How do you grip a protein surface where small nonpolar patches are scattered among charged side chains? That is the problem posed by this site on the AIR synthase related, N-terminal domain protein from Mycobacteriales. Its helices and loops mix alanines and a tryptophan with acids and bases, which give up their surrounding water only at a cost. All structures and outcomes here are computed predictions, with no binding measured.

The target sequence, possibly one domain of the protein: MSSGEPGPTLRQLGEFGMIDRLLAGRRQPPTTALGPGDDAAVVLTGDGRTVISTDMLVQGRHFRLDWSTPEDVGRKAVAQNAADIEAMGAAPTAFVVGLGAPPETLAARVSEFADAMWDEAGQIGAGIVGGDLVNCPQWVVAVTVLGDLAGVRRCCEQEPARAR

The starting design, a 71-residue minibinder: GVSEEDLAELFSRPGVRGLVRWVMRVLARFLKRNPDALDDPEAMADLEEIIEQGLDMLARRYRKMRRRRAR

Co-folded model of the target and the binder:
């Protein structure tokens, strides 16, 4: 790690090296029974129903990296998908994220993206429970989000009448 | 029409509040880096794009909320 060097790239770390870096020190919400690091994750449901949505963000189409940062992209990706789940009356519980990026991308920039995603998901009580990383000429972010219909409004079985 | 109650519900949602934070952070940083943006056509075009993306994201979620409630 010499002075002036920007650090390793995705190519230099390899997929497993980068994934290990991204998963280190992360926490999960109580709804995550089995978190990331396996072939799949296990997420609990409140009432046996799961709301599912997916969306993609493509560099040059849905964001630009000349006026936004990987942190901005990560926050946008989580917030946008969470809002879609909320539009169905559900609370987000879990995200699965695929990232395509050039192999010359600095690992630090991918970490900025991932840190932001984890932070944003955590703020809404959800977790990042899995994902994938592949080579791509530009940044492409694919997000699948799960939500719980009972989590936002189910506590009102004995609720007094609400003001309207 | 646009209702005050529907807008209040929309902006109470954590995901939507996250989109608002995203727009505000990106705009603030852009203007700090481009203090003369209003006098620079290229910077002004970028600013307009940021605002348009923010408005589009919010408008889409508002329309989805309205369609769901109408059913």
């Amino acid at each position: 790690m010499s002075s002036g060097e920007p650090g390793p790239t995705l190519r230099q770390l390899g997929e497993f090296g980068m994934i290990d870096r991204l998963l280190a020190g992360r926490r999960q919400p109580p709804t995550t029974a089995l978190g990331p690091g396996d072939d799949a994750a296990v997420v609990l449901t409140g009432d046996g129903r799961t709301v599912i949505s997916t969306d993609m963000l493509v560099q040059g189409r849905h964001f630009r990296l000349d006026w936004s940062t990987p942190e901005d992209v990560g926050r946008k990706a989580v917030a946008q998908n969470a809002a879609d789940i909320e539009a169905m009356g559900a609370a987000p519980t879990a995200f699965v994220v695929g990232l395509g990026a050039p192999p010359e991308t600095l690992a630090a920039r991918v970490s900025e993206f991932a840190d932001a995603m984890w932070d944003e998901a955590g703020q809404i009580g959800a977790g990042i429970v899995g994902g994938d990383l592949v080579n791509c000429p530009q940044w492409v972010v694919a997000v699948t989000v799960l939500g719980d219909l009972a989590g936002v409004r189910r506590c009102c079985e004995q609720e007094p009448a609400r003001a309207r | 029409g646009v209702s005050e109650e529907d807008l209040a519900e929309l902006f109470s949602r954590p995901g939507v509040r996250g989109l608002v934070r995203w727009v505000m952070r990106v705009l603030a940083r852009f203007l700090k880096r481009n203090p003369d943006a209003l006098d620079d056509p290229e910077a002004m075009a970028d600013l307009e794009e940021i605002i348009e993306q923010g408005l589009d994201m919010l408008a889409r979620r508002y329309r989805k909320m309205r369609r769901r409630r109408a059913r």

The binder meets the target mainly through its second and third helices. Helix 2 runs past target residues E86, A79, K76 and D72, while helix 3 stretches from the target's R64 and W67 to its D84 and M88. Each variant carries binder mutations and is compared with the reference, the best design so far.

## Variant 1: I50Y

What happens when a helix 3 isoleucine becomes tyrosine?

Prediction: I50Y ranks far lower than the starting design. Binder I50 rests against target W67, as do V26 and F30. With tyrosine, the binder has no reliable placement, so new contacts cannot be read. The larger, more polar ring may not fit this crowded cluster.

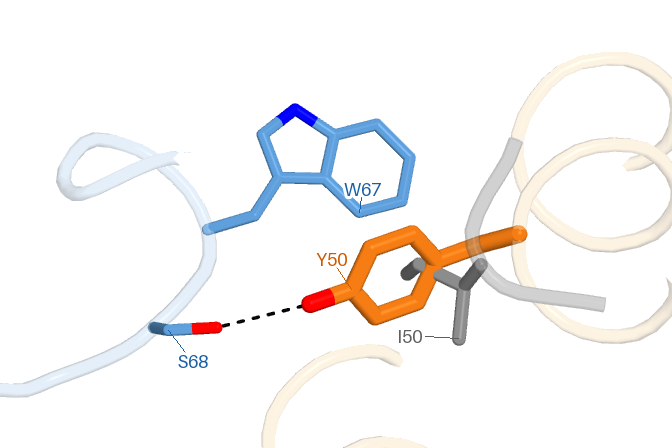
I50Y beside target W67 and S68, with the old side chain gray, the new one orange and target residues blue. Here and below, any dashes link polar atoms that lie close in one sampled model; the discussion ignores those that don't recur across predictions.

## Variant 2: G15Y+R68F

How does the binder respond to a new aromatic ring on each interface helix?

Prediction: G15Y+R68F is expected to reduce affinity sharply. In the reference, the backbone of binder G15 hydrogen-bonds to target E86, and binder R68 bonds to the backbone of target M88. The variant's docking is uncertain. Tyrosine might block the close approach that glycine allows, though the two mutations are not separated.

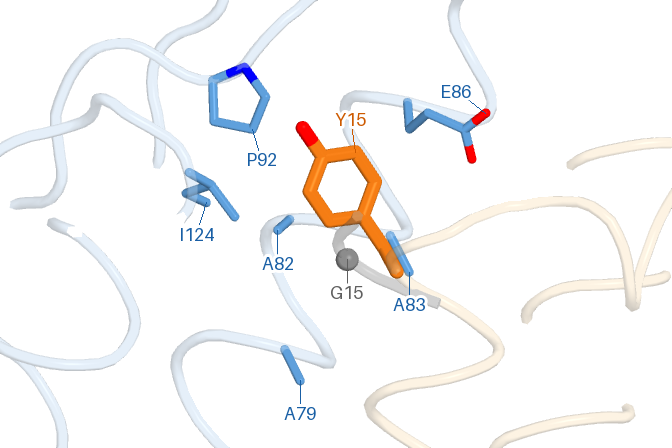
G15Y among target A79, A82, A83, E86 and I124.

## Variant 3: G18L+R68Y

What about leucine for a helix 2 glycine, with tyrosine near the end of helix 3?

Prediction: G18L+R68Y comes out ahead and becomes the reference. Binder G18 only grazes target A79 and E120, whereas leucine nestles against both and reaches I124, plausibly filling a gap. Binder Y68 gives up the hydrogen bond to target M88 but lies against it and R154. The salt bridge from binder R21 to target E120 disappears. Either mutation could supply the gain.

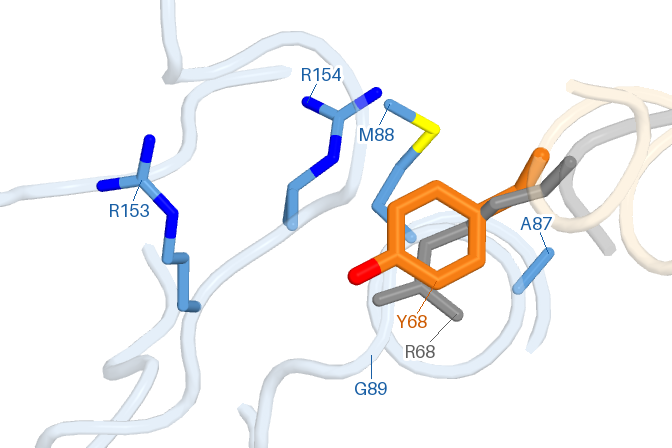
R68Y near target A87, M88, R153 and R154.

## Variant 4: P14V+L19F

How do valine and phenylalanine fare early in helix 2?

Prediction: P14V+L19F falls far behind the reference. Binder P14 lightly brushes target E86 and I124, while binder L19 sits on target A79 and Q80. No dependable complex emerges for the variant. Phenylalanine may be too bulky here, or losing proline may alter the start of the helix.

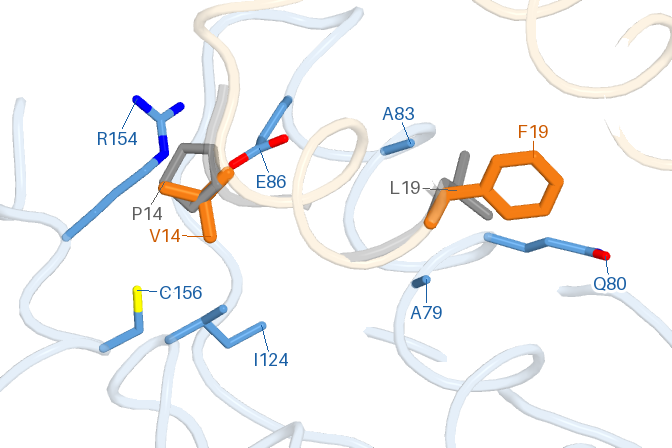
P14V and L19F with target A79, Q80, A83, E86 and I124.

## Variant 5: D46E+E49G

What if one helix 3 acid is lengthened and another removed?

Prediction: D46E+E49G ranks lower. Both original acids form salt bridges with target R64 and lean on W67. Binder E46 keeps its bridge and hydrogen-bonds to target W67, but G49 makes no lasting contact. A new bridge from binder R25 to target E120 evidently does not compensate. The lost contacts and glycine's tendency to loosen helices are both possible causes.

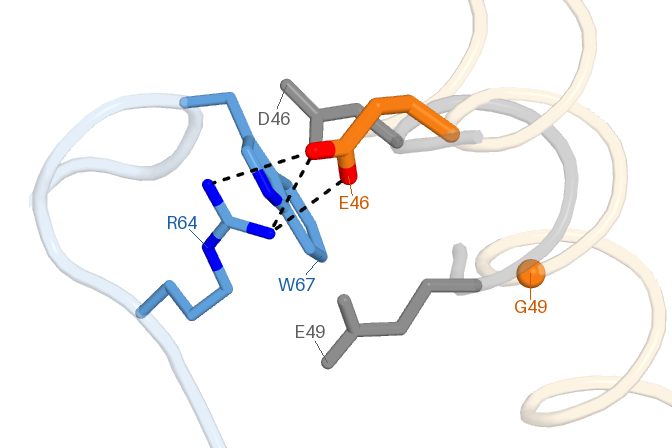
D46E and E49G beside target R64 and W67.

## Variant 6: L19H

What does histidine do in place of a helix 2 leucine?

Prediction: L19H is predicted to impair binding severely. Leucine covers target A79 and Q80, while histidine scarcely reaches A79. The backbone hydrogen bond from binder V16 to target E86 also goes, as does binder M57's contact with target K76. Alanine's methyl group offers a polar ring nothing to bond with, so this spot probably needs nonpolar packing.

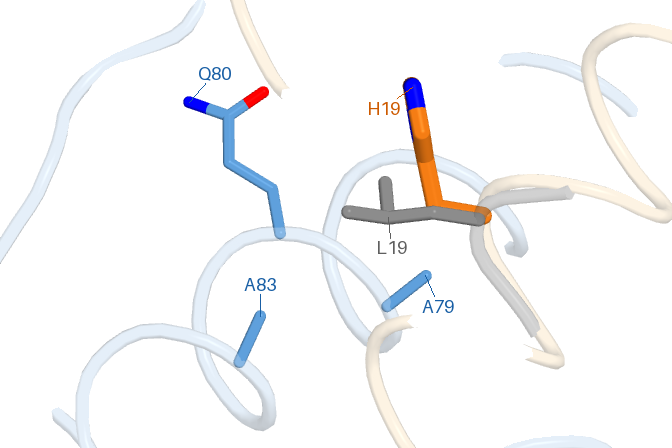
L19H facing target A79, Q80 and A83.

## Variant 7: R13G+M57I

What follows from glycine in the loop before helix 2 and isoleucine in helix 3?

Prediction: R13G+M57I ranks about level, and neither mutation is kept. Glycine loses most of arginine's contact with target E86, and position 57 shifts from target K76 to Q80. Binder L19 loses its packing, while binder R60 gains salt bridges to target D55 and D84. The gains and losses may cancel.

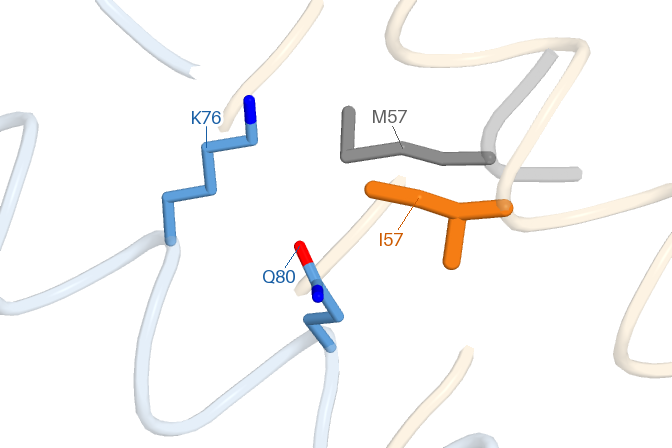
M57I next to target K76 and Q80.

## Variant 8: P14K+R29Q

Does it matter if helix 2 gains a positive charge at its start and loses one farther along?

Prediction: P14K+R29Q is expected to reduce affinity. Binder K14 makes a backbone hydrogen bond to target E86 and touches I124, although binder V16 loses its own bond to E86. Neutral Q29 cannot reproduce arginine's salt bridge with target D72. That missing charge pair is a reasonable suspect, but P14K could contribute.

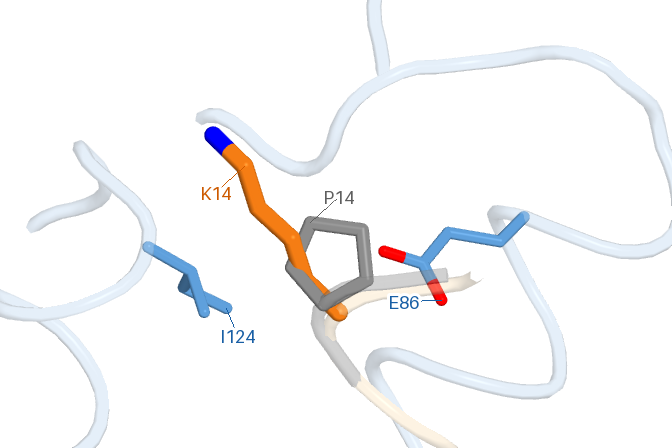
P14K alongside target E86 and I124.

## Variant 9: R13M

How does methionine compare with arginine just before helix 2?

Prediction: R13M is predicted to improve binding and joins the reference. Arginine hydrogen-bonds to the backbone of target E86; methionine drops that bond and lies across both E86 and A87. Binder V16 and M65 also gain contact with target A83 and A87, respectively. A flexible nonpolar chain seems to suit this alanine-rich stretch.

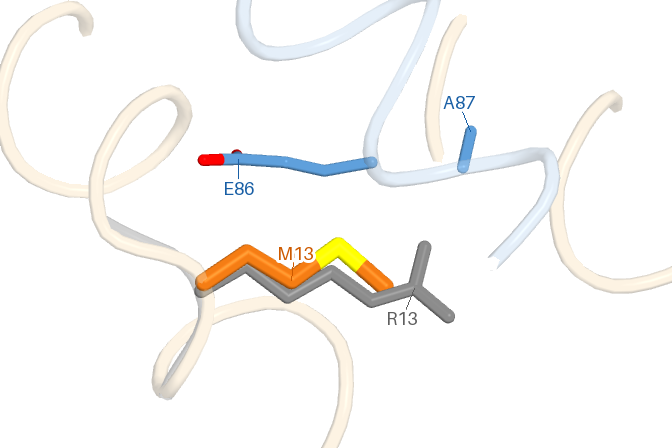
R13M beside target E86 and A87.

## Variant 10: R61I

What happens when isoleucine replaces a salt-bridging arginine in helix 3?

Prediction: R61I ranks higher and is carried forward. Arginine pairs with target D84 and hydrogen-bonds to the backbone of Q80. Isoleucine can do neither, yet stays against target A83 and D84, while binder M57 gains contact with target Q80. Perhaps arginine's bonds do not repay the cost of partly burying its charge, a cost isoleucine avoids.

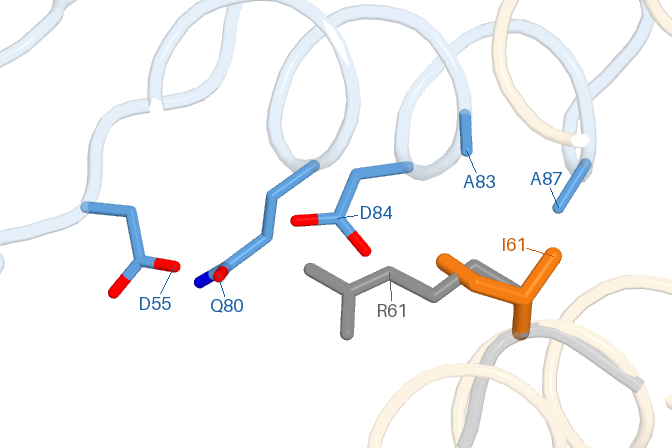
R61I among target D55, Q80, A83, D84 and A87.

## Variant 11: M13R

With I61 in place, what does returning arginine to the binder's loop do?

Prediction: M13R comes out behind, so methionine stays. The hydrogen bond to the backbone of target E86 returns, but binder positions 13 and 65 both lose touch with target A87. This echoes variant 9 and suggests that covering the alanine is worth more than the bond.

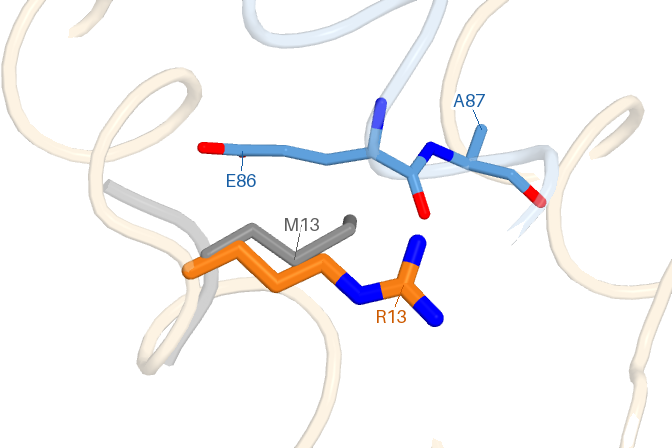
M13R near target E86 and A87.

## Variant 12: W22H

Does ring size matter in the middle of helix 2?

Prediction: W22H leaves expected affinity about unchanged, and the reference keeps tryptophan. Histidine preserves the hydrogen bond to the backbone of target D72 and the packing against D72 and K76. Contact with target R75 is lost, along with binder V26's contact with target W67. A ring that donates a hydrogen bond may be enough here.

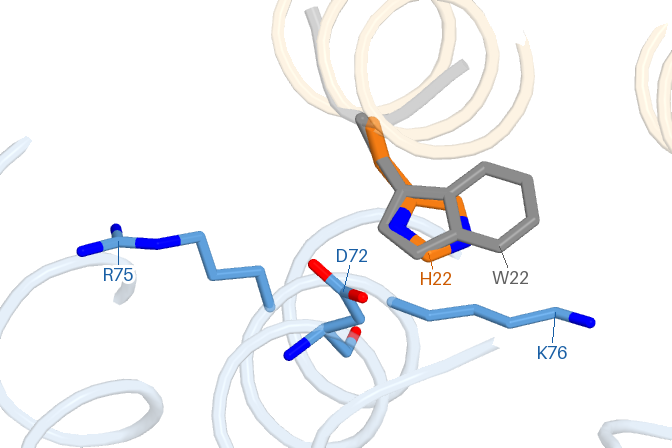
W22H with target D72, R75 and K76.

## Variant 13: R69S

What is the effect of serine in the binder's tail?

Prediction: R69S ranks much like the reference and is not adopted. Arginine only skims target C155, and serine is similarly marginal beside target R154 and C155. With so little contact either way, this position probably contributes little.

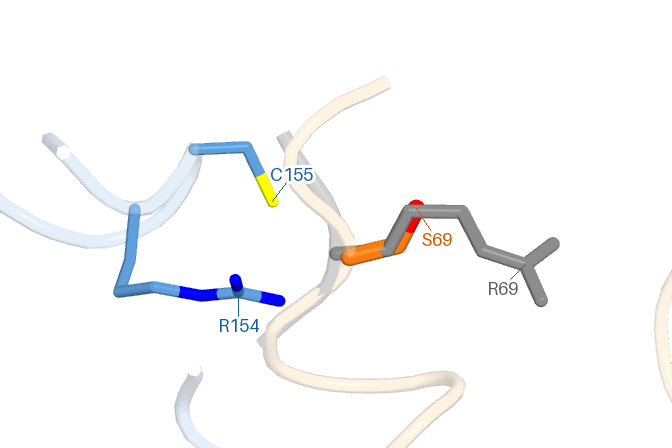
R69S near target R154 and C155.

## Variant 14: M57Y

How does tyrosine fare in place of a methionine midway along helix 3?

Prediction: M57Y comes out roughly even, so methionine remains. Methionine rests on target K76 and Q80; tyrosine keeps Q80 and adds a hydrogen bond to target D55. Lost packing elsewhere, including binder L19 on target Q80 and binder M65 on target A87, may offset the new bond.

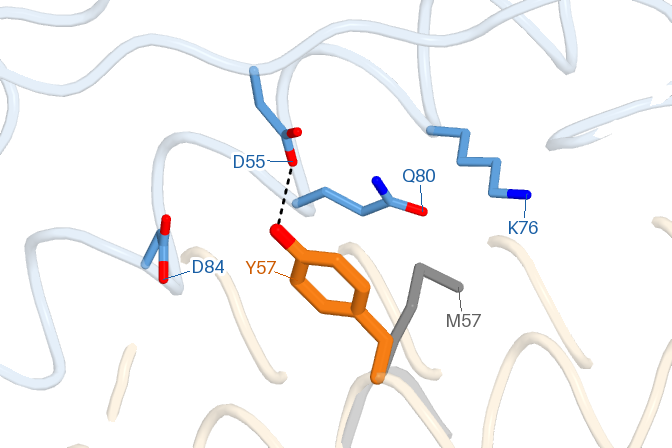
M57Y among target D55, K76, Q80 and D84.

## Variant 15: D46S

What if a helix 3 aspartate becomes a neutral serine?

Prediction: D46S makes no clear difference to the ranking and is set aside. Serine loses the salt bridge to target R64 and most contact with W67. Binder E49 still pairs with that arginine, which may suffice. This points toward E49G as the trouble in variant 5, without proving it.

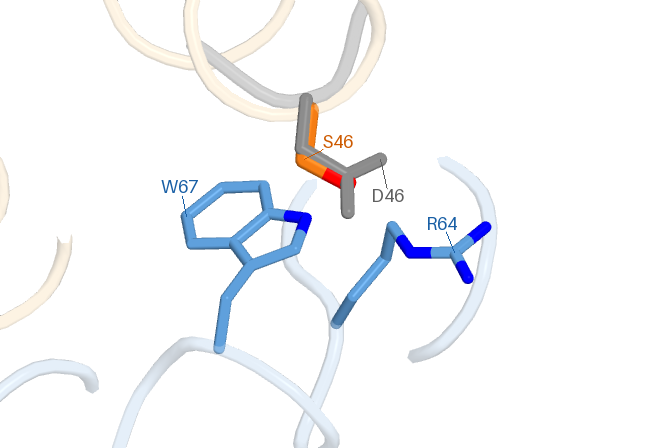
D46S beside target R64 and W67.

## Variant 16: R21K

Does swapping one positive side chain for another matter on helix 2?

Prediction: R21K is expected to bind about as well as the reference, which stays unchanged. Arginine hydrogen-bonds to target Q123, whereas lysine finds no consistent partner. That bond appears dispensable, perhaps because water can satisfy the same groups.

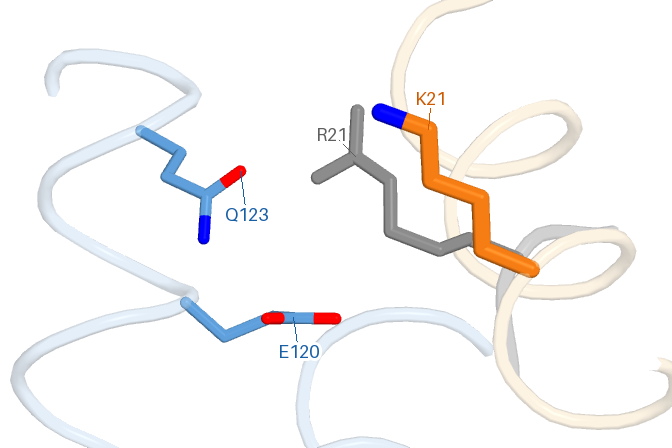
R21K near target E120 and Q123.

## The resulting design

The best design is variant 10, which carries R13M+G18L+R61I+R68Y. It ranks far higher than the start, and its interface is predicted with confidence.

Its sequence: GVSEEDLAELFSMPGVRLLVRWVMRVLARFLKRNPDALDDPEAMADLEEIIEQGLDMLARIYRKMRRYRAR

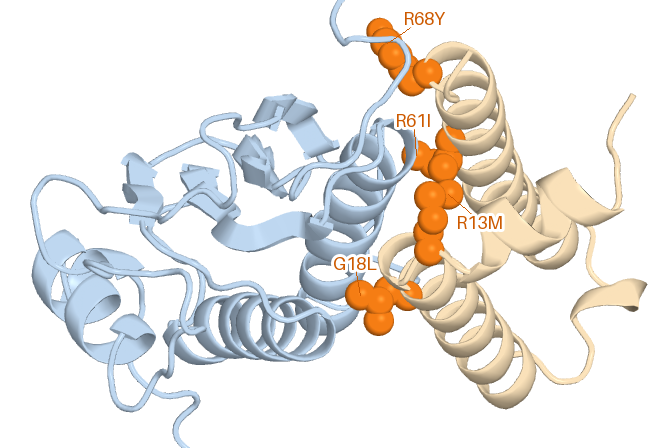
The final complex, with the target pale blue, the binder pale orange and side chains that differ from the start as orange spheres.

## What this target wants

The predictions favor nonpolar, nonaromatic side chains along the target's A79, A83 and A87. At binder positions 13 and 61, methionine and isoleucine outrank arginine despite surrendering polar bonds, and at 19 leucine far outranks histidine. Binder L18 and Y68 are favored as a pair, reaching toward target I124 and M88, respectively.

Around that core, the favored design keeps a hydrogen-bonding ring at binder position 22 and isoleucine at 50, against target W67. It also pairs binder R29 with target D72 and binder E49 with target R64, although the case for those charges rests on double mutations. Binder positions 21, 46, 57 and 69 tolerate the single substitutions tried.

The predictions argue most directly against tyrosine at 50 and histidine at 19. Bulky rings at 15 and 19 and glycine at 49 are also suspect, though each appears only alongside another mutation. Overall, they favor covering the target's alanines with snug nonpolar side chains while keeping complementary charges around that patch.